# Case study: an antibody Fv against an IS200-like transposase

The target was the transposase IS200-like domain-containing protein from an Ignavibacteria bacterium.

Target sequence: MTTRKLQPNTNTFYFITFTCYEWISLFEITNLYNYIYECFDHLELQRIYNCGYVIMPNHLHMLVYMAHTERTINKIIGESKRFMAYEIVNRLKKLSRFDLLNVLGESVTQHERRRSTMYLDHRKTLKK

Starting antibody, heavy and light variable domains: VH: QVQLVQSGAEVKKPGASVKVSCKASGYTFTNYVMNWVRQAPGQGLEWMGLIYASGGYINYAQKLQGRVTMTTDTSTSTAYMELRSLRSDDTAVYYCARYDLKTGFDYWGQGTLVTVSS VL: DIQMTQSPSSLSASVGDRVTITCKASQNIDKNLGWYQQKPGKAPKRLIYSASSLQSGVPSRFSGSGSGTEFTLTISNLQPEDFATYYCQQDYGTPWTFGQGTKLEIK

Backbone model:
């Protein structure tokens, strides 16, 4: 029995949603908006081009075009989710929001297991 | 263009209170954390506390807890710091400073000298 | 509370020199460290954020490095306008504390 490599679905559109744990307005509380725009720039370097977006205090919708690349959409978006989650926790720590850190299950130690409370929902909704 | 303009210098007697204002312009006032930092003559910088309106959050330096109150008036984009029960060692230049949660203190007011003497 | 200790407290240097200022944190603060320059009678000015990220408009002769508990500000090719007092500041958690400062004087 042979193992097959996953093949990326490229040259197509994706509708992607990021949602904060329990609909807590984490983007507003941490003023994450400037970091979200940097995430858009990083996605462009990964050949994922933003076609439109809505950023709400507790969730983000975006329509993107994925040009050809050797990586999968799930892997690239998973990285963006992880980076946003780390930045949210870092900003909550800066503000000493231990109440919210406890709700999210995060620890202030450097060896604590990573915990992401964001869901990534993506699918192809548009094709040329 | 971002500007933070503070109220003028004040001379106070021990036991009095002082309220320093910081008028902000050129940005969305509620999107940034406002801080107060003071500097005694010839000394270093001391963080006094922060107020973050969008986050619904205030935090004071423990040393000043009970003597300091920080407020904002969002309709005028103005931050206020009141320090009560003044002592001679409260003589300092008081700065308001805008804080970006990503990049730190990016804009400072011009400073307000508060002198506490009998 | 997180204590920030700078060294040296003062130093003398000549135009064109390379100088190094060190900042130690009393606990791990990851990269939550900024460097600020203050000239007499003026408010501080941000040079470096997140330990090593150069603020826009700051000359590239300024650089920051470090993470965890030890951090360094390096000024290469020292210029006359660089003679000032330098502060490190942690924003890992409140209270946000400053180092005691390092006065850089012209020799």
């Amino acid at each position: 029995m042979t193992t097959r490599k996953l093949q990326p679905n490229t040259n197509t559109f994706y509708f992607i949603t990021f949602t904060c744990y329990e609909w807590i307005s984490l983007f507003e509380i941490t003023n994450l908006y400037n970091y979200i725009y940097e995430c858009f720039d990083h996605l462009e370097l990964q050949r994922i081009y933003n076609c439109g977006y809505v950023i709400m205090p507790n969730h983000l919708h975006m329509l993107v075009y994925m040009a050809h690349t050797e990586r999968t959409i799930n892997k690239i978006i998973g990285e963006s989710k992880r980076f946003m989650a780390y930045e949210i926790v870092n900003r909550l720590k800066k503000l000493s929001r231990f109440d919210l850190l406890n709700v999210l299950g995060e620890s202030v130690t450097q060896h604590e297991r990573r915990r992401s409370t964001m869901y990534l929902d993506h699918r192809k909704t548009l094709k040329k | 263009q971002v500007q933070l303009v503070q109220s003028g210098a004040e001379v106070k007697k021990p036991g009095a209170s002082v309220k320093v204002s910081c008028k902000a312009s050129g940005y969305t006032f509620t999107n940034y954390v406002m801080n107060w930092v003071r500097q005694a003559p010839g000394q270093g910088l001391e963080w006094m506390g922060l107020i973050y309106a969008s986050g619904g959050y205030i935090n004071y330096a423990q040393k000043l807890q009970g003597r300091v109150t920080m407020t904002t008036d969002t309709s005028t984009s103005t931050a206020y710091m009141e320090l009560r029960s003044l002592r001679s060692d409260d003589t300092a230049v008081y700065y308001c400073a805008r804080y970006d949660l990503k990049t730190g203190f990016d804009y400072w007011g011009q400073g307000t000298l508060v002198t506490v003497s009998s | 509370d997180i204590q920030m200790t700078q060294s040296p407290s003062s130093l003398s240097a000549s135009v064109g020199d390379r100088v190094t200022i060190t900042c130690k944190a009393s606990q791990n603060i990851d990269k939550n460290l900024g460097w600020y320059q203050q000239k007499p009678g003026k408010a501080p000015k941000r040079l470096i954020y997140s330990a090593s990220s150069l603020q826009s408009g700051v000359p590239s002769r300024f650089s920051g490095s470090g993470s965890g508990t030890e951090f360094t500000l390096t000024i290469s090719n020292l210029q006359p306008e660089d003679f000032a007092t330098y502060y490190c500041q942690q924003d890992y958690g409140t209270p946000w504390t400053f180092g005691q400062g390092t006065k850089l004087e012209i020799k």

Every structure and every outcome described here was computed, not measured in a laboratory. Antibody residues carry the prefix H: (heavy chain) or L: (light chain) and are numbered sequentially along each chain; residues without a prefix belong to the target.

## H:asparagine 31 to tyrosine, H:tyrosine 52 to asparagine, L:tyrosine 92 to glutamine

This variant combined three swaps. H:Asn31, in the first heavy-chain loop, made a hydrogen bond through its backbone to the target's Asn31. H:Tyr52, in the second loop, used its side chain to hydrogen-bond the backbone of Glu28 and rested against Ile29. L:Tyr92, in the third light-chain loop, made only slight contact with Lys93, Lys94 and Val108.

Here is the call for the three swaps: binding was predicted to go up, and the variant became the best design so far. H:Tyr31 now lay against Tyr33 and Tyr37, while the backbone bond to Asn31 passed to the neighboring H:Thr30. The side chain of H:Asn52 bonded to the backbone of Ile29 and to Asn31. L:Gln92 remained peripheral. Pairing an aromatic residue with two target tyrosines probably helped, but the swaps were not tested apart.

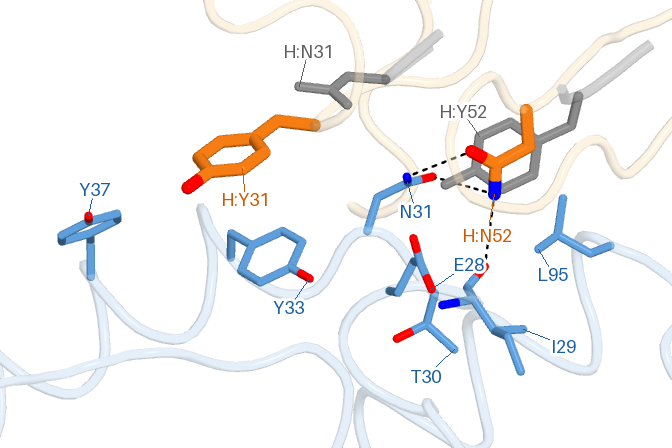
Close-up of H:asparagine 31 to tyrosine and H:tyrosine 52 to asparagine near Glu28, Ile29, Asn31, Tyr33 and Tyr37, with old side chains in gray, new ones in orange and the target's residues in blue. These views use one predicted model apiece and draw its polar contacts as dashes; only those that persist from model to model count as bonds in the text.

## H:tyrosine 57 to tryptophan, H:lysine 102 to histidine

H:Tyr57, in the second heavy-chain loop, bonded through its side chain to the backbone of Leu95 and packed against Leu95 and Arg97. H:Lys102, in the third, formed a salt bridge with Glu38, lay against Tyr35 and made a backbone hydrogen bond to Lys94.

Against the best design so far, this pair was predicted to leave the antibody a much poorer binder, so it was not kept. The model could not place the variant reliably, and its new contacts cannot be read. One plausible factor is charge: histidine is a weaker partner for Glu38 than lysine, being largely neutral at ordinary pH.

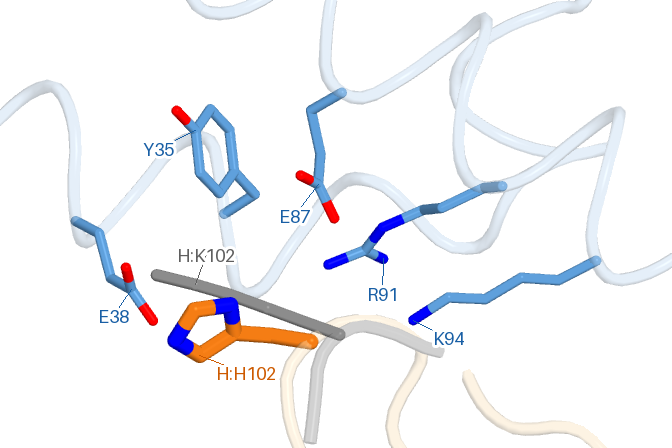
Close-up of H:lysine 102 to histidine, laid onto the earlier design's pose, with Tyr35, Glu38, Glu87 and Lys94 of the target.

## H:tyrosine 57 to tryptophan, H:tyrosine 99 to phenylalanine, H:lysine 102 to histidine

The same two swaps returned with a third. H:Tyr99, in the third heavy-chain loop, had no steady contact with the target; the other two residues had the roles just described.

The predicted change in binding was a decrease, and the best design stayed as it was. H:Trp57 reproduced the old tyrosine's contacts with Leu95 and Arg97, and H:Phe99 still had no steady contact. H:His102 bonded to Glu87 instead, giving up the salt bridge with Glu38 and its other contacts. Losing that charge pairing probably mattered more than the change at H:57, where the contacts survived.

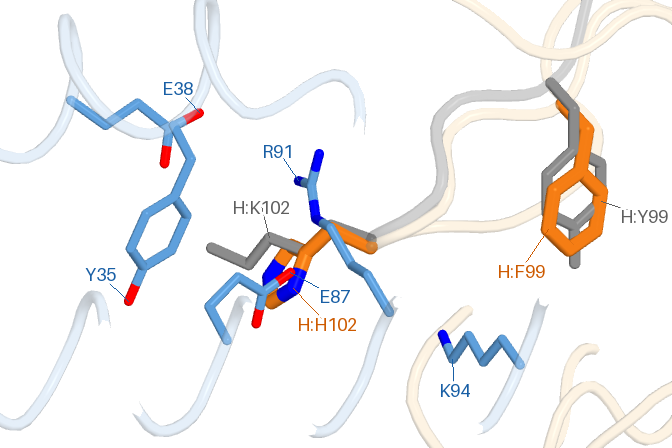
Close-up of H:lysine 102 to histidine and H:tyrosine 99 to phenylalanine, with Tyr35, Glu38, Glu87 and Lys94 of the target.

## H:tyrosine 99 to phenylalanine, H:lysine 102 to histidine

Here H:Tyr57 was left alone, while H:Tyr99, without steady contact, and H:Lys102, with its salt bridge to Glu38, were changed again.

The call for this pair: binding was predicted to go down, and the variant was set aside. H:His102 touched and bonded to Glu87 and kept the backbone bond to Lys94, but the salt bridge was gone. Several light-chain contacts with Lys94 and Leu95 also disappeared. The tryptophan was therefore not needed for a loss; the missing charge pair remained the likelier cause.

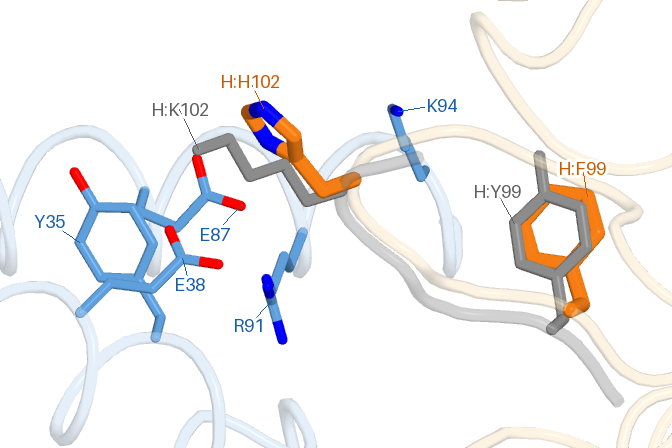
Close-up of H:lysine 102 to histidine and H:tyrosine 99 to phenylalanine without the change at H:57, with Tyr35, Glu38, Glu87 and Lys94 of the target.

## H:tyrosine 31 to phenylalanine, H:serine 54 to alanine, L:threonine 94 to arginine

H:Tyr31 packed against Tyr33 and Tyr37, and H:Ser54 sat against Glu28. L:Thr94, in the third light-chain loop, bonded to Ser96 through both backbone and side chain and also touched Leu95.

Against the best design so far, the trio was predicted to leave a much poorer binder, and it was dropped. No dependable placement emerged. Arginine at L:94 would bring positive charge to a stretch already holding Lys93, Lys94 and Arg97, so repulsion may have contributed, though the swaps cannot be separated.

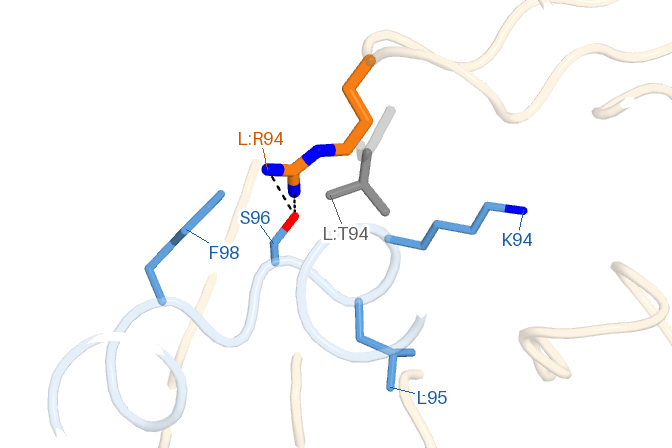
Close-up of L:threonine 94 to arginine, with Lys94, Leu95, Ser96 and Phe98 of the target.

## H:lysine 102 to histidine, L:tryptophan 96 to tyrosine

H:Lys102 held its salt bridge with Glu38. L:Trp96, in the third light-chain loop, bonded through its side chain to the backbone of Lys94 and packed on Lys94 and Leu95.

The predicted change was a large decrease, and the best design was unchanged. The variant's pose was too uncertain to interpret. Loss of lysine's charge opposite Glu38 could again have played a part, but this pair alone could not show what the tyrosine did.

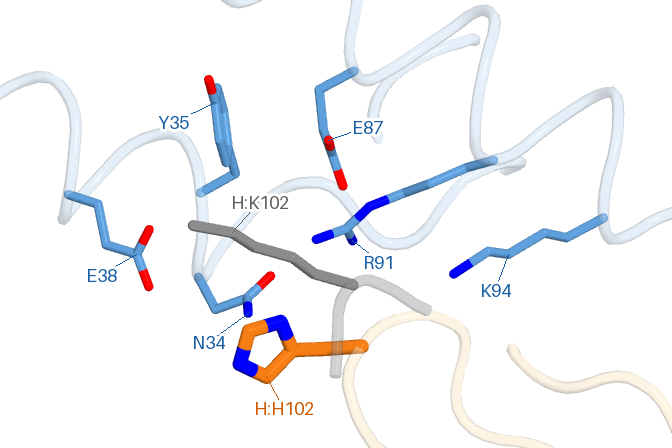
Close-up of H:lysine 102 to histidine, with Asn34, Tyr35, Glu38, Glu87 and Lys94 of the target.

## H:tyrosine 32 to phenylalanine, H:leucine 101 to isoleucine, L:tryptophan 96 to alanine

H:Tyr32 only grazed Asn31 and Asn34. H:Leu101 was more central, packing among Thr30, Asn31, Arg91 and Leu95 with a backbone bond to Lys94. L:Trp96 covered Lys94 and Leu95.

For these three swaps, binding was predicted to fall sharply, and none was carried forward. The interface could not be modelled with confidence. Alanine at L:96 removes a large aromatic surface, which probably hurt, but the other changes may have added to the damage.

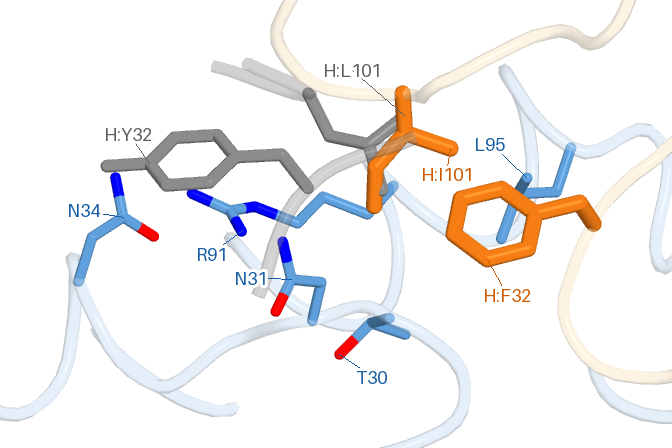
Close-up of H:leucine 101 to isoleucine and H:tyrosine 32 to phenylalanine, with Thr30, Asn31, Asn34, Arg91 and Leu95 of the target.

## H:leucine 50 to arginine, H:glycine 55 to glutamate, H:aspartate 100 to leucine

H:Leu50, in the second heavy-chain loop, packed against Leu95. H:Gly55 brushed Glu28, and H:Asp100 lay lightly against Asn34 and Arg91.

Compared with the best design so far, the variant was predicted to be a far poorer binder, and it was rejected. Its contacts could not be resolved. The charges look ill-suited: arginine replaced a greasy partner of Leu95, and glutamate was introduced beside Glu28. Which swap weighed most is unknown.

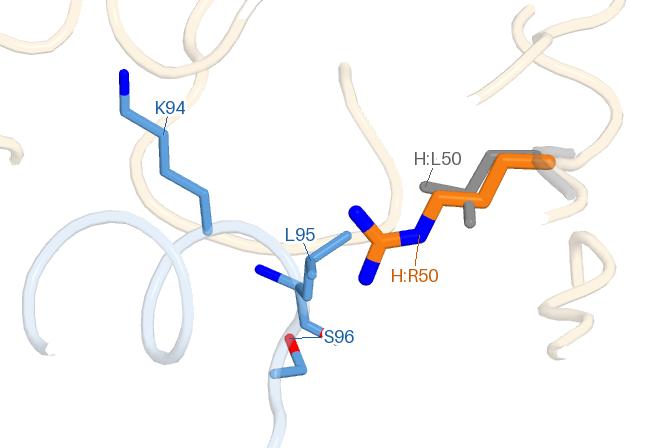
Close-up of H:leucine 50 to arginine, laid onto the earlier design's pose, with Lys94, Leu95 and Ser96 of the target.

## H:tyrosine 31 to threonine, L:aspartate 91 to asparagine, L:glycine 93 to serine

H:Tyr31 packed on Tyr33 and Tyr37. L:Asp91 formed a salt bridge with Lys94, and L:Gly93 lightly touched Lys93, Lys94 and Ser96.

The predicted change was a steep decrease, and the best design remained in place. No trustworthy arrangement was found. Threonine has no aromatic ring and asparagine no charge, so two favorable pairings were probably weakened together.

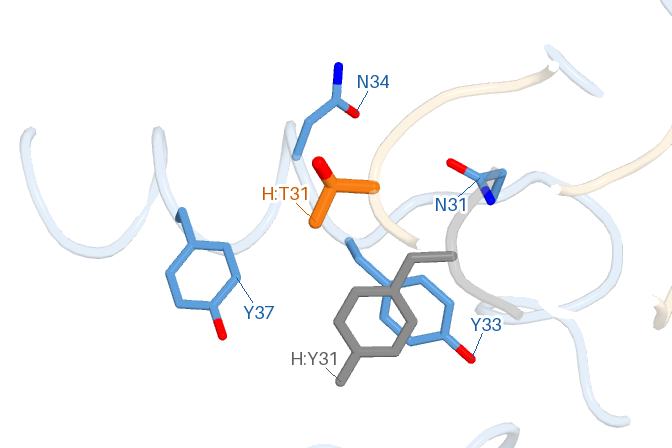
Close-up of H:tyrosine 31 to threonine, with Asn31, Tyr33, Asn34 and Tyr37 of the target.

## H:tyrosine 99 to phenylalanine, L:tryptophan 96 to tyrosine

Both swaps had appeared before in other company. H:Tyr99 lacked steady contact; L:Trp96 bonded to the backbone of Lys94 and packed on Lys94 and Leu95.

For this pair, binding was predicted to go up, and it became the new best design. L:Tyr96 kept the bond to Lys94's backbone and the packing on Lys94, but not that on Leu95. H:Phe99 made a marginal contact with Lys94. Some light-chain packing was lost elsewhere, so the contacts do not explain the gain.

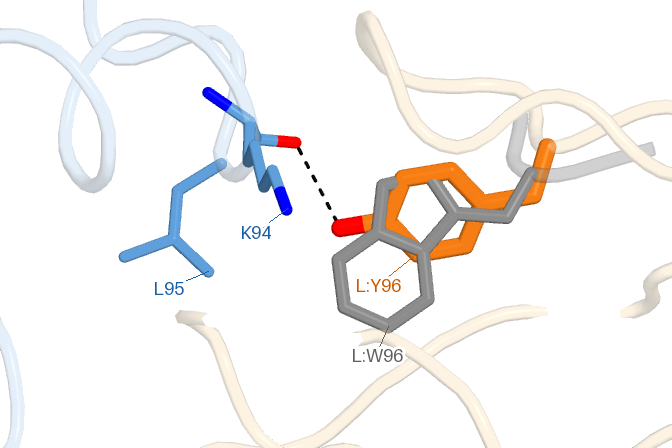
Close-up of L:tryptophan 96 to tyrosine, with Lys94 and Leu95 of the target.

## L:aspartate 91 to glutamate, L:glutamine 92 to valine, L:threonine 94 to proline

All three swaps fell in the third light-chain loop. L:Asp91 held the salt bridge with Lys94, L:Gln92 made slight contact with Lys93 and Lys94, and L:Thr94 bonded twice to Ser96.

Against the best design so far, this set was predicted to leave a much poorer binder, and it was discarded. The binding arrangement could not be settled. Proline cannot replace threonine's side-chain hydrogen bond, and its rigid ring may have disturbed the loop; the other swaps could also have contributed.

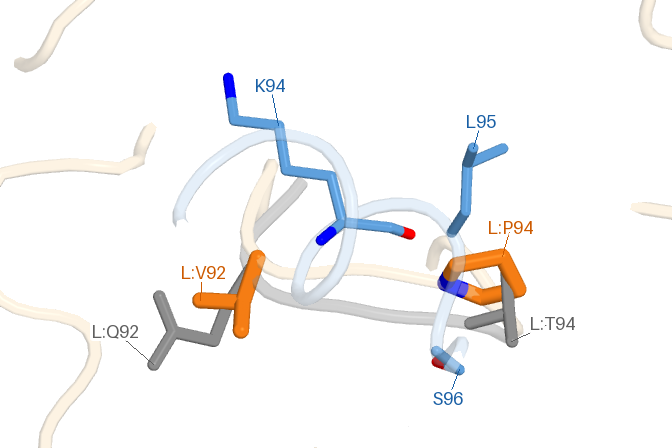
Close-up of L:threonine 94 to proline and L:glutamine 92 to valine, laid onto the earlier design's pose, with Lys94, Leu95 and Ser96 of the target.

## H:leucine 50 to methionine, L:threonine 94 to alanine

H:Leu50 packed on Leu95, and L:Thr94 bonded to Ser96 through backbone and side chain.

The predicted change was a decrease, and the earlier design was retained. H:Met50 still packed on Leu95. L:Ala94 kept a backbone bond to Ser96 and gained one with the backbone of Lys94, but lost the side-chain bond. That missing hydroxyl is a reasonable suspect, though methionine's share is unknown.

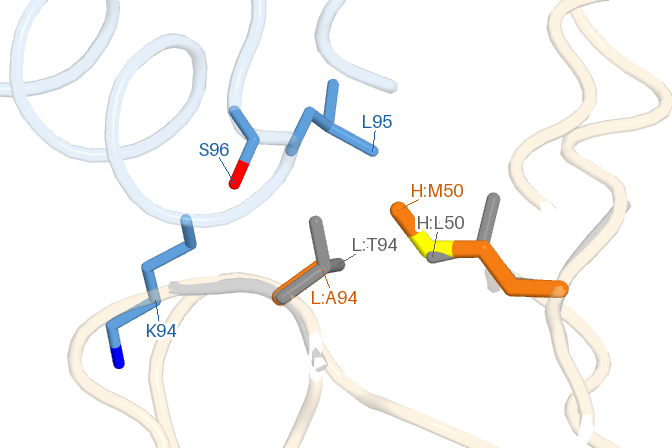
Close-up of L:threonine 94 to alanine and H:leucine 50 to methionine, with Lys94, Leu95 and Ser96 of the target.

## H:tyrosine 31 to arginine, H:serine 54 to tyrosine, H:glycine 55 to tryptophan

H:Tyr31 now packed against Tyr33 and Asn34. H:Ser54 touched Glu28 and bonded to its backbone, while H:Gly55 barely met the same residue.

The call here was a large predicted drop in binding, and the best design stood. H:Arg31 gained a salt bridge with Glu28 and H:Trp55 packed on Ser25, Glu28 and Ile29, but H:Tyr54 found no steady contact. The hydrogen bonds of H:Asn52 and H:Thr30 were lost. The added bulk probably disrupted a close fit, outweighing the new contacts.

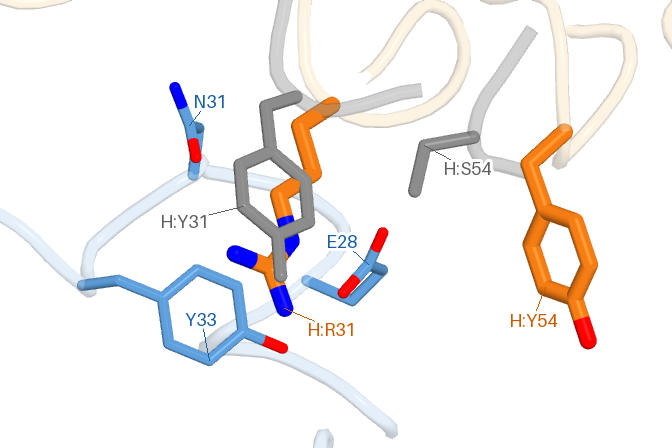
Close-up of H:tyrosine 31 to arginine and H:serine 54 to tyrosine, the old binder laid onto the new pose, with Glu28, Asn31 and Tyr33 of the target.

## H:leucine 50 to alanine, H:tyrosine 57 to leucine, L:tyrosine 96 to tryptophan

H:Leu50 packed on Leu95, H:Tyr57 on Leu95 and Arg97, and L:Tyr96 on Lys94, with a bond to that residue's backbone.

Relative to the best design so far, the variant was predicted to bind far more poorly, and it was not adopted. H:Ala50 and H:Leu57 lost steady contact. L:Trp96 kept its predecessor's contacts and added Leu95, and H:Ile58 also reached Leu95. Those gains evidently did not compensate, probably because two well-filled heavy-chain positions had been hollowed out.

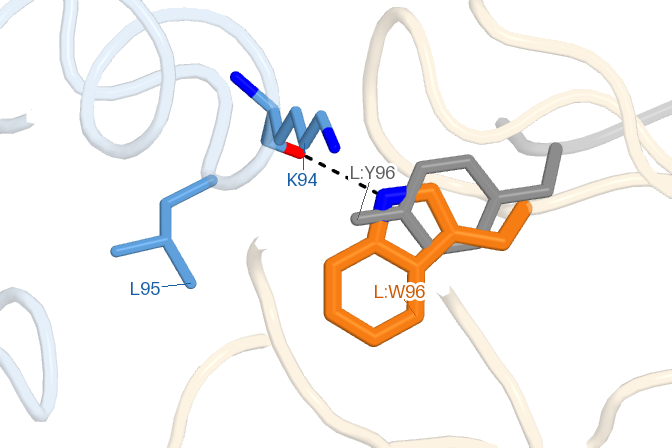
Close-up of L:tyrosine 96 to tryptophan, with Lys94 and Leu95 of the target.

## H:tyrosine 57 to glycine, H:aspartate 100 to tyrosine

H:Tyr57 packed on Leu95 and Arg97, and H:Asp100 lightly touched Arg91.

The predicted change was a large decrease, and neither swap was kept. No reliable pose was available. Glycine removes the whole side chain that covered Leu95 and Arg97, a likely weakness, although losing the negative charge near Arg91 may also have mattered.

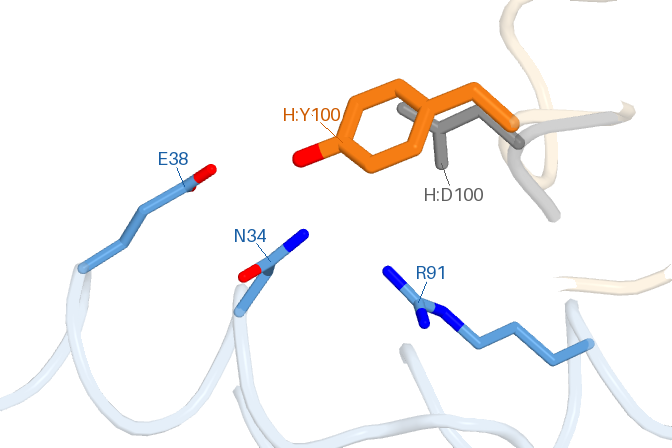
Close-up of H:aspartate 100 to tyrosine, laid onto the earlier design's pose, with Asn34, Glu38 and Arg91 of the target.

## The final design

The best design overall combined the starting antibody with H:Tyr31, H:Asn52, H:Phe99, L:Gln92 and L:Tyr96. It was predicted to bind far better than the start.

Final antibody, heavy and light variable domains: VH: QVQLVQSGAEVKKPGASVKVSCKASGYTFTYYVMNWVRQAPGQGLEWMGLINASGGYINYAQKLQGRVTMTTDTSTSTAYMELRSLRSDDTAVYYCARFDLKTGFDYWGQGTLVTVSS VL: DIQMTQSPSSLSASVGDRVTITCKASQNIDKNLGWYQQKPGKAPKRLIYSASSLQSGVPSRFSGSGSGTEFTLTISNLQPEDFATYYCQQDQGTPYTFGQGTKLEIK

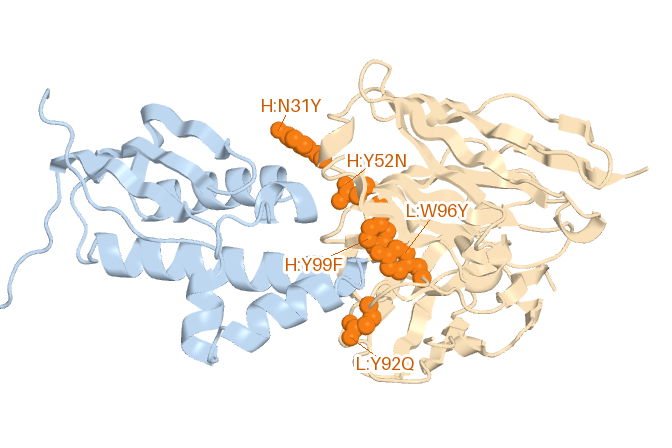
The whole final complex, with the target in pale blue, the binder in pale orange and the side chains that differ from the start as orange spheres.

## What this target wants from a binder

The predictions favor a binder that grips the stretch from Lys94 to Arg97 and also engages the region from Glu28 to Glu38. Around Leu95, they favor leucine at H:50, tyrosine at H:57 and leucine at H:101. Shrinking H:50 and H:57 together went with a large predicted loss. Tryptophan at H:57 could keep the contacts, but showed no clear benefit.

Charge should complement the target: lysine at H:102 for Glu38, and aspartate at L:91 for Lys94. Histidine at H:102 accompanied a predicted loss every time, always with other swaps. Even the charge-preserving glutamate at L:91 appeared in a much poorer variant, though not alone.

At L:94, threonine's hydrogen bonds to Ser96 are worth keeping. At L:96, an aromatic side chain that can bond to Lys94's backbone is favored; tyrosine and tryptophan both served, whereas alanine came with a large predicted loss. Tyrosine at H:31 suits the target's tyrosines, and asparagine at H:52 suits the polar edge by Ile29 and Asn31.

The predictions advise against bulk at H:54 and H:55, added positive charge at L:94 and replacement of aspartate at H:100. Most of these warnings come from combined swaps, so they are best treated as cautions until each change is tested alone.